The target is thioredoxin from Deinococcus: MNMHRLNDITFAAGVAEGYTLVDFWAPWCAPCRLIGPVLEELAREYQGRISVAKLNVDESAATALRYRAMSLPTLILFKDGEPVRTTVGAQPKRNLKAMLDSELAQDAD

The starting antibody Fv, with its heavy chain (HC) and light chain (LC) each numbered sequentially, is: VH: EVKLVESGGGLVQPGGSLRLSCATSGFTLSDYYMAWVRQPPGKALEWLAFIRKSSMGGTTDYSASVKGRFTISRDNSQSILYLQMNTLRAEDSATYYCARYSKIIPAMAYWGQGTLVTVSA VL: QVLMTQTPLSLPVSLGDQASISCRSSQSLLMVNGNNLLEWYLQKPGQSPKLLIYKGAFRASGVPDRFSGSGSGTDFTLKISRVEAEDLGVYYCFQRSQFPMTFGGGTKLEIK

Folding the sequences together gives this model.
Amino acid sequence: MNMHRLNDITFAAGVAEGYTLVDFWAPWCAPCRLIGPVLEELAREYQGRISVAKLNVDESAATALRYRAMSLPTLILFKDGEPVRTTVGAQPKRNLKAMLDSELAQDAD
Amino acid sequence: EVKLVESGGGLVQPGGSLRLSCATSGFTLSDYYMAWVRQPPGKALEWLAFIRKSSMGGTTDYSASVKGRFTISRDNSQSILYLQMNTLRAEDSATYYCARYSKIIPAMAYWGQGTLVTVSA
Amino acid sequence: QVLMTQTPLSLPVSLGDQASISCRSSQSLLMVNGNNLLEWYLQKPGQSPKLLIYKGAFRASGVPDRFSGSGSGTDFTLKISRVEAEDLGVYYCFQRSQFPMTFGGGTKLEIK
């Protein structure tokens, strides 16, 4: 499953529906390379429940500023266009899964 | 357990009005998108209307076939979804279903058993 | 409004056969977030519709793995790898990418 690339033009539509975990990253951010493979694994494991996307802050400064993604990597989980969870810095996969599972449990049927 | 139970169907004359109810339980109605879908006897399903969760303003949308004649609404304190049907026509004869969207799986995952509306002179 | 065209209208099968049902939309159902807002529902005789597939490809809870959805944009397919008696009924595709939301005309899966 491929992570979708978002930018200042596409961001609002890209997070408007359902759950989307957005990776705010930059090419100069070495810790961002550490979480890339983890996010690809999460994208596969959460297919159909959580979409995973990324936004390059150098190319999309307006969105990065709006969500205050100044320390990278920043991960923001959106629900129906609203941010509901934020993490800063590279996190172990288990911490990211716990965050995602906690949020899904609140909305589970 | 999520439950949806429609009621209020019956026989009505053309030009008449009818209000359908969907009694809901097992969830907080204001937190969910809800829909009405109908099926004329022997024909395809037709989506009619939905109402957004309260945090999205509780706004509504309608199919062209019913816009201006039908109104979807809800009473969150009583956990009842309504469909007010005015100016009924013979082509409105159908089984009417209420359905709840799921947030994690944003699709109509829960359906009632339906209530039959017959519009006949 | 988005027109949803299902083929075939009727699909006679023997138990154990593979079945394939096509749904085509007049406009792309692929959203910017990568989701296809296309669902498949089954209505068994005398019953309410039941969700089978959401976002074009993902099975709802409790749906057997013999059901699979594929496709993107305007062309979608529902496959049943080995048809069982409980799979008989009318299959509907449904789009929710644009208002009004619309169903396809249905495909009746029936025994030869």

All structures and outcomes here are computed predictions, with no laboratory measurement behind them.

Round 1 puts two aromatics into CDR-H3, HC K103Y and I104W. The starting design has no reliable placement on the target, so the old residues have no assignable contacts. The pair is predicted to weaken binding. The variant cannot be placed reliably either, which leaves the cause unclear.

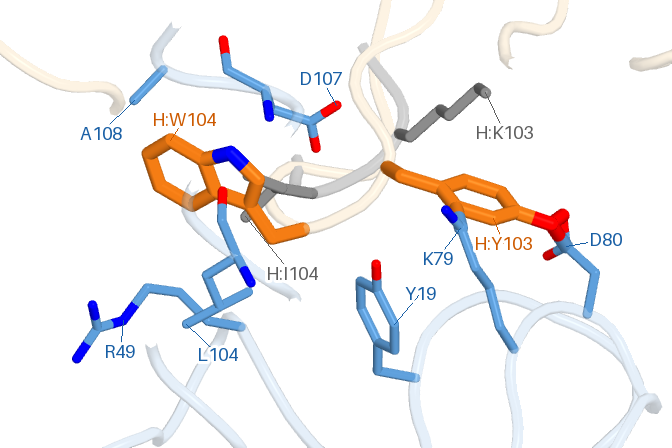
HC K103Y and I104W near target R49, K79, L104 and D107, with old side chains in gray, new ones in orange and target residues in blue. These views use one predicted model apiece and draw its polar contacts as dashes; some don't hold up in repeat predictions, and the text doesn't count them.

Round 2 goes back to the start for LC N35G in CDR-L1 and LC R96P in CDR-L3, again with no known partners for the old residues. Predicted affinity is lower. Glycine and proline can both alter a loop's shape, but the pose is too uncertain to blame either.

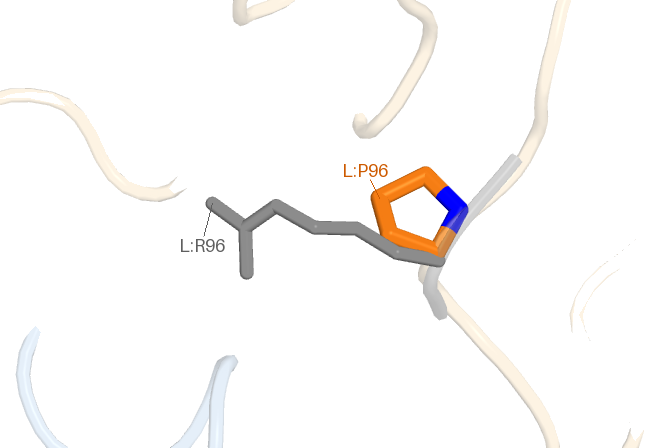
LC R96P, with the old binder laid onto the new pose and no target residue close enough to draw.

Round 3 tries HC S102R and I104S in CDR-H3 of the same unplaced design. These substitutions are expected to hurt, so the start remains the running best. There is still no trustworthy interface to interpret.

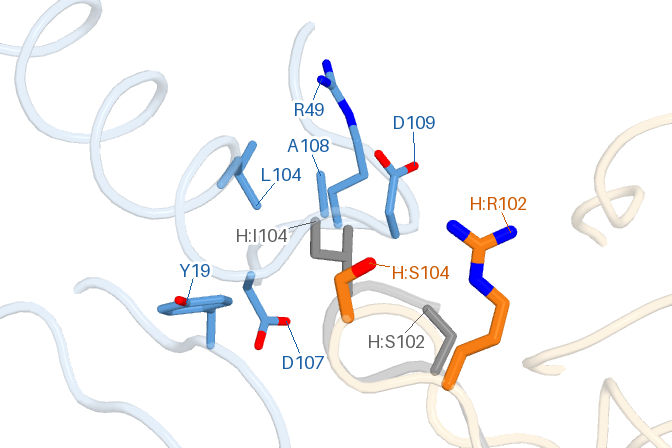
HC S102R and I104S near target R49, L104, D107 and D109.

Round 4 makes HC K103R, exchanging a lysine of unknown contacts for another positive residue. This is predicted to strengthen binding and becomes the running best. A credible pose appears, with HC R103 lying against target D107 and forming a salt bridge to it, despite the like charge of target K79 nearby. Arginine's flat guanidinium offers more hydrogen-bond donors than lysine's amine, which may suit the target's acidic C-terminal end.

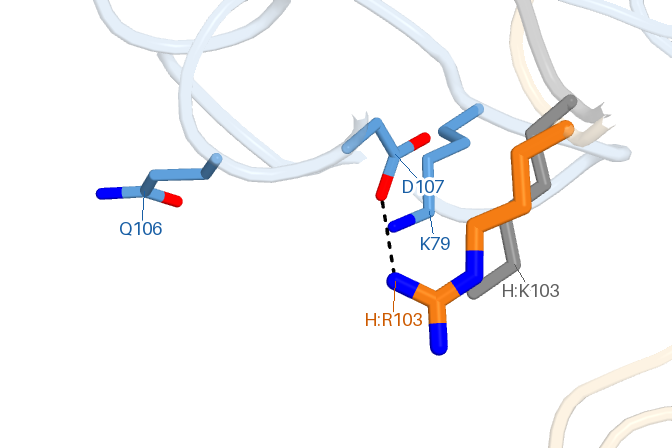
HC K103R beside target K79, Q106 and D107.

Round 5 combines HC R100K and I104G. In the running best, HC R100 forms a salt bridge with target D109, and HC I104 nestles against target R49, L104 and D107. Predicted affinity is far lower, and the pose becomes uncertain. Removing the isoleucine's packing surface is a plausible cause, though the two effects cannot be separated.

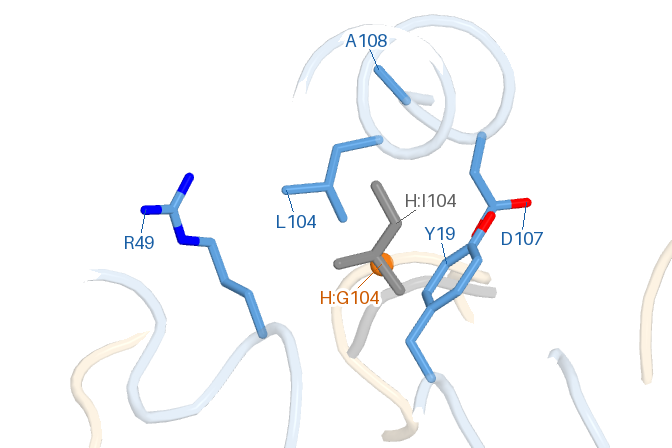
HC I104G among target Y19, R49, L104, D107 and A108.

Round 6 pairs LC Y54R in the framework with LC F58L in CDR-L2. Both old rings rest on target G48, and LC F58 also meets target Q47. The pair is predicted to destabilize the complex severely. No dependable pose remains. Glycine leaves its backbone exposed for a flat ring to cover, and the replacements may do that poorly.

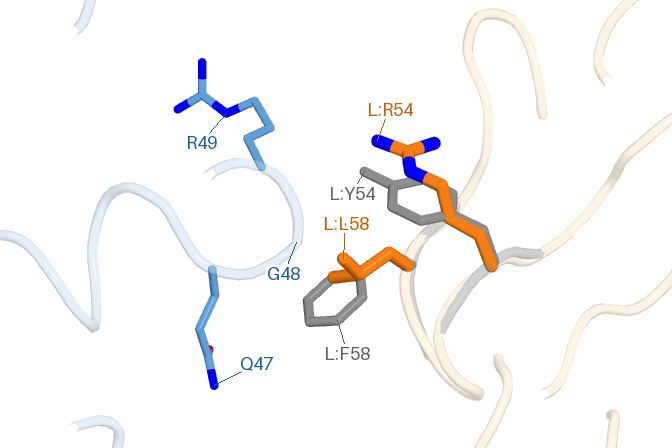
LC Y54R and F58L near target Q47, G48 and R49, with the variant laid onto the earlier design's pose.

Round 7 tests LC G34I, at a CDR-L1 glycine that just grazes target H4. It is expected to hurt badly, and the binder loses its defined placement. Isoleucine branches right beside the backbone, so it may crowd this turn or disfavor its shape.

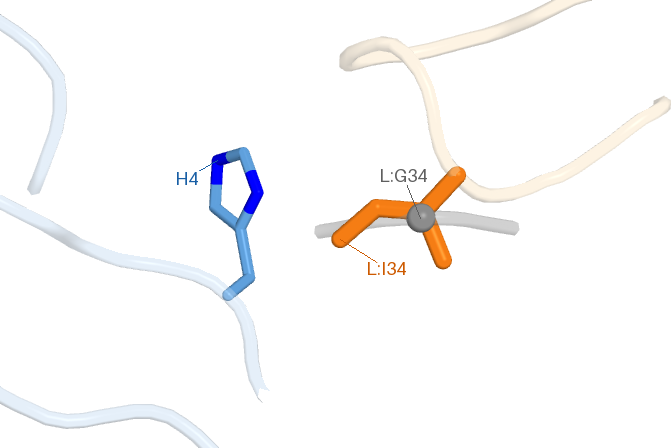
LC G34I next to target H4.

Round 8 takes HC I104W alone, replacing the isoleucine that sits against target R49, L104 and D107. The substitution is predicted to diminish binding sharply. With no reliable pose, the new contacts are unknown, but an indole is probably too bulky for the space.

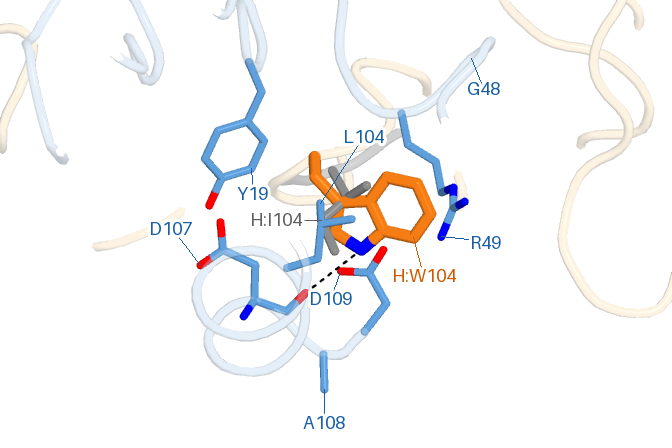
HC I104W among target Y19, R49, L104 and D107.

Round 9 adds one carbon with LC V32I, where the CDR-L1 valine leans on target A13. Predicted affinity is about the same, so the running best keeps valine. The isoleucine meets target T10 instead, apparently trading one small helix contact for a comparable one.

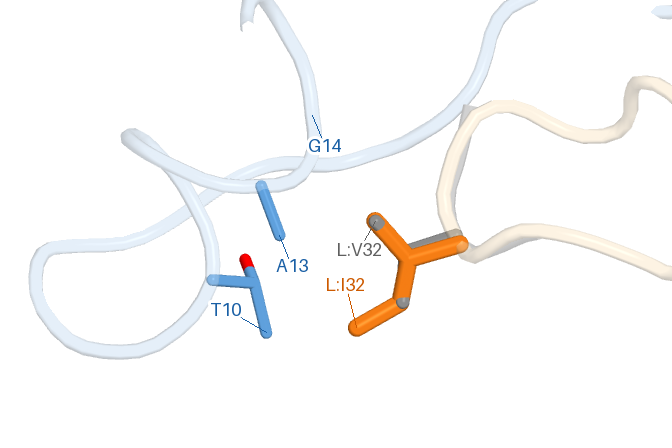
LC V32I beside target T10, A13 and G14.

Round 10 makes LC F58I, changing the ring that covers target Q47 and G48. This is predicted to weaken binding greatly, and the pose is no longer secure. Isoleucine is also hydrophobic, so the phenylalanine's flat shape and reach likely matter.

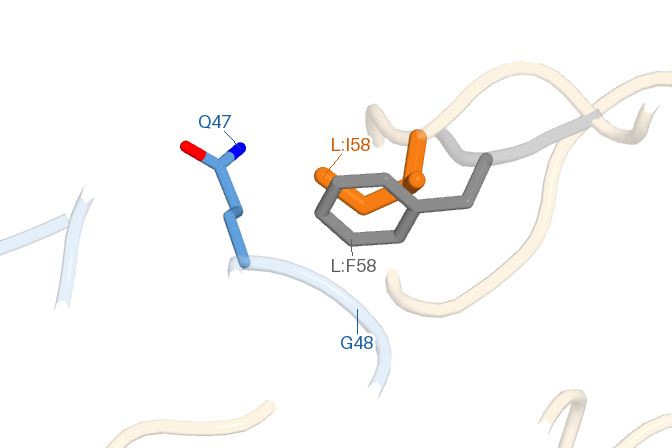
LC F58I beside target Q47 and G48.

Round 11 combines HC Y110K in CDR-H3 with LC F99L in CDR-L3. The tyrosine only brushes target D109, and the phenylalanine has no consistent target contact. Together they are predicted to boost binding, and both enter the running best.

Neither new residue holds a target contact. Elsewhere, LC N33 gains a hydrogen bond to the backbone of target E17 and LC L37 settles against that glutamate, while the salt bridge from HC R100 to target D109 disappears. The benefit may come from an indirect shift toward E17, and neither substitution can be credited alone.

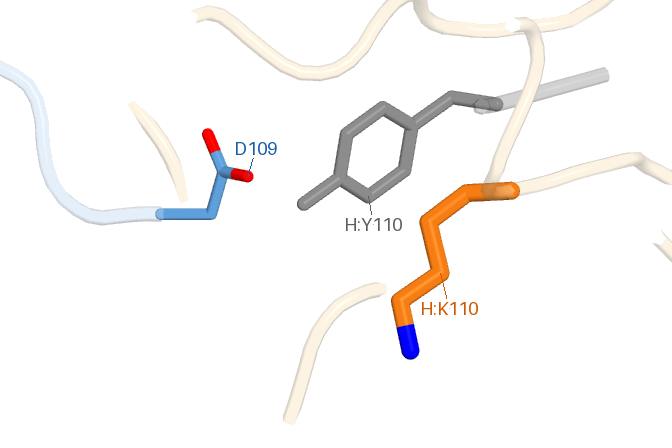
HC Y110K near target D109.

Round 12 tries HC I104S, where the isoleucine still contacts target R49, L104 and D107. Predicted affinity is much lower. Serine retains only the D107 contact, and the return of the bridge from HC R100 to target D109 does not compensate. Taken with the tryptophan and glycine variants, this suggests a site that needs a medium-sized hydrophobic side chain.

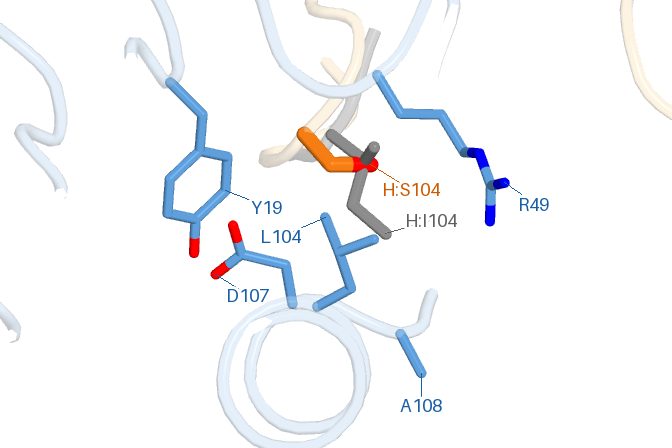
HC I104S among target Y19, R49, L104, D107 and A108.

Round 13 brings together HC M56F in CDR-H2 and HC P106G in CDR-H3. The methionine has no persistent target partner, and the proline makes only glancing contact with target E17. The pair is predicted to stabilize the complex substantially, and both are carried forward. HC F56 now lies against target D80, while HC G106 has no lasting contact. The ring may add buried surface and the glycine may relax CDR-H3, but their shares are unknown.

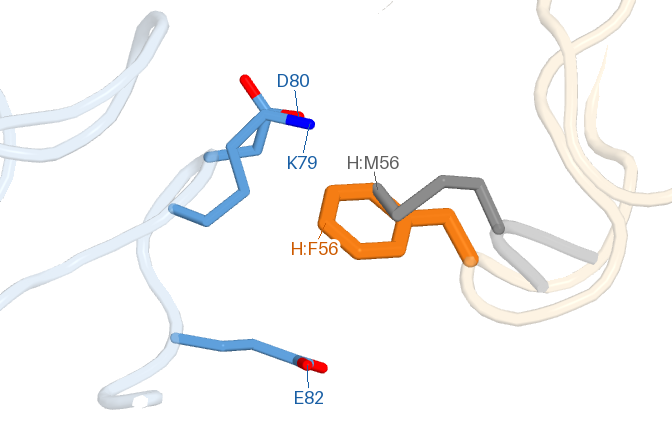
HC M56F near target K79, D80 and E82.

Round 14 makes HC L29F in CDR-H1, where the leucine does not steadily engage the target. Predicted binding is essentially unchanged, and the running best stands. The phenylalanine finds no partner either, which probably explains the tolerance. A new backbone hydrogen bond from LC N33 to target S51 brings no evident benefit.

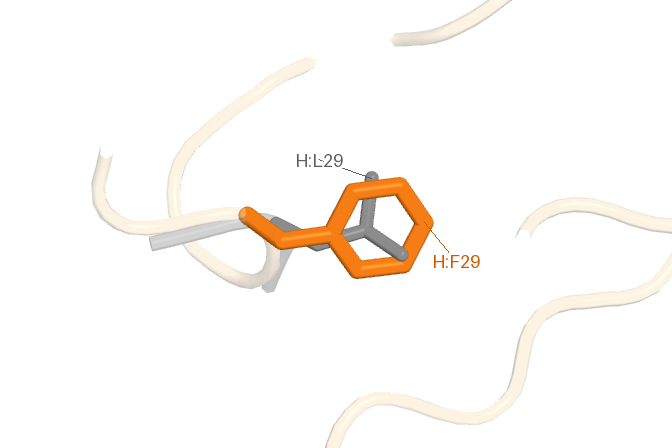
HC L29F, with no target residue close enough to draw.

Round 15 pairs two conservative substitutions, LC Y54F and R96K. The tyrosine rests on target G48, and the arginine forms a salt bridge with target E17. The combination is expected to hurt a great deal. LC F54 still covers G48, but LC K96 hardly reaches E17. The lost salt bridge is the likelier cause, although the missing tyrosine hydroxyl could contribute.

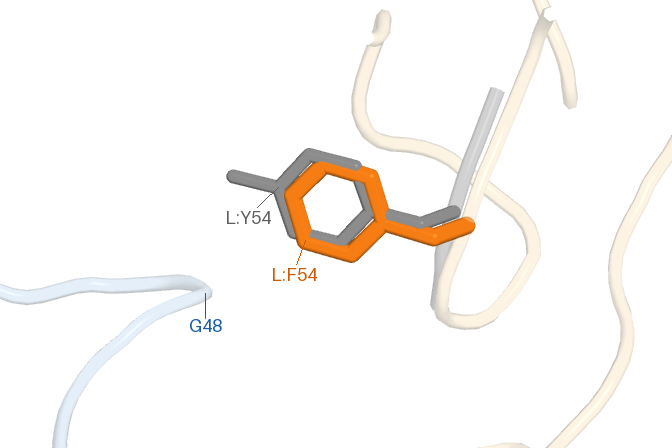
LC Y54F beside target G48.

Round 16 tests LC G34Q at the glycine that skims target H4. Predicted affinity holds about level, so glycine stays. The glutamine packs against H4, and the backbone hydrogen bond to that histidine passes from LC N33 to LC V32, seemingly an even exchange. Because glutamine fits, the earlier trouble with isoleucine more likely reflects shape than size.

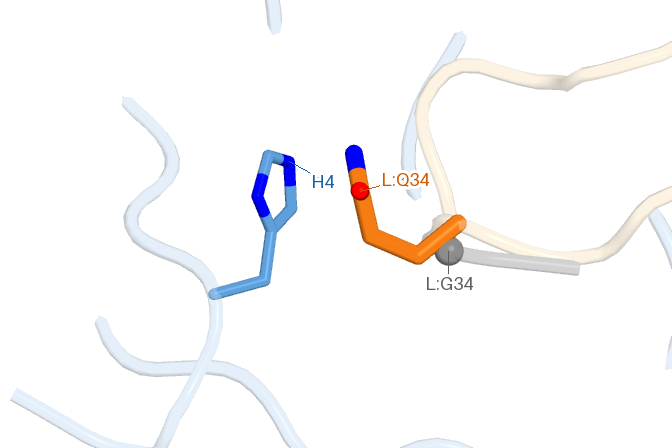
LC G34Q next to target H4.

Round 17 makes LC N35T, replacing an asparagine that hydrogen-bonds to target E17. The substitution is predicted to diminish binding and is not kept. Threonine bonds to target S51 instead, and LC N33 loses its hydrogen bonds to E17, including the one to the backbone. The two asparagines seem to work as a network that one new bond cannot replace.

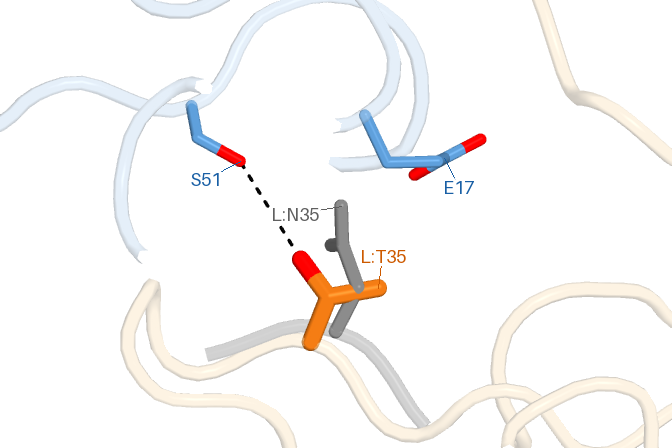
LC N35T near target E17 and S51.

The overall best is the round 13 design, carrying HC M56F, K103R, P106G and Y110K with LC F99L. Its predicted affinity is far higher than the start's, although confidence in the modelled interface is only moderate.

Its sequence is: VH: EVKLVESGGGLVQPGGSLRLSCATSGFTLSDYYMAWVRQPPGKALEWLAFIRKSSFGGTTDYSASVKGRFTISRDNSQSILYLQMNTLRAEDSATYYCARYSRIIGAMAKWGQGTLVTVSA VL: QVLMTQTPLSLPVSLGDQASISCRSSQSLLMVNGNNLLEWYLQKPGQSPKLLIYKGAFRASGVPDRFSGSGSGTDFTLKISRVEAEDLGVYYCFQRSQLPMTFGGGTKLEIK

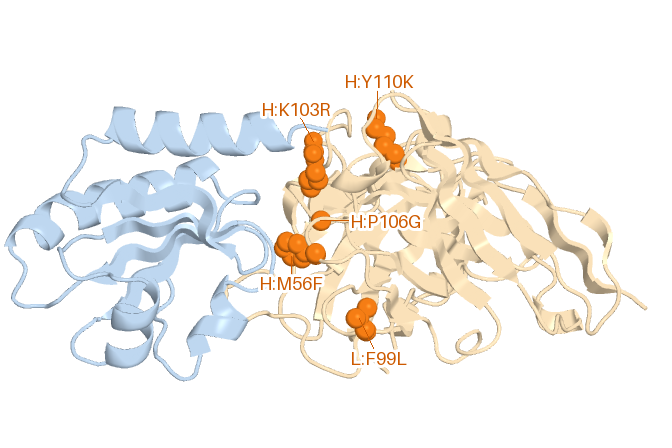
The whole final complex, with the target in pale blue, the binder in pale orange and side chains that differ from the start as orange spheres.

Against this target, the predictions favor positive and polar CDR-H3 residues along the acidic C-terminal end. HC R103 packs against target D107 and hydrogen-bonds to the backbone there, while HC R100 and S102 engage target D109. Next to them, HC 104 needs an isoleucine-sized hydrophobe against target R49, L104 and D107. Target D80 takes a salt bridge from HC K53 and packing from HC F56, though that ring is tested only alongside HC P106G.

On the light chain, the predictions favor aromatic rings at LC 54 and especially LC 58 over the target's Q47 and G48 loop. They also favor surrounding target E17 with a long cation at LC R96, amides at LC N33 and N35, and packing from LC L37. HC L29F, LC V32I and LC G34Q are tolerated without clear gain. The things to avoid are very small or very bulky residues at HC 104, aliphatic replacements for LC F58, isoleucine at LC 34, and substitutions that loosen the network around target E17.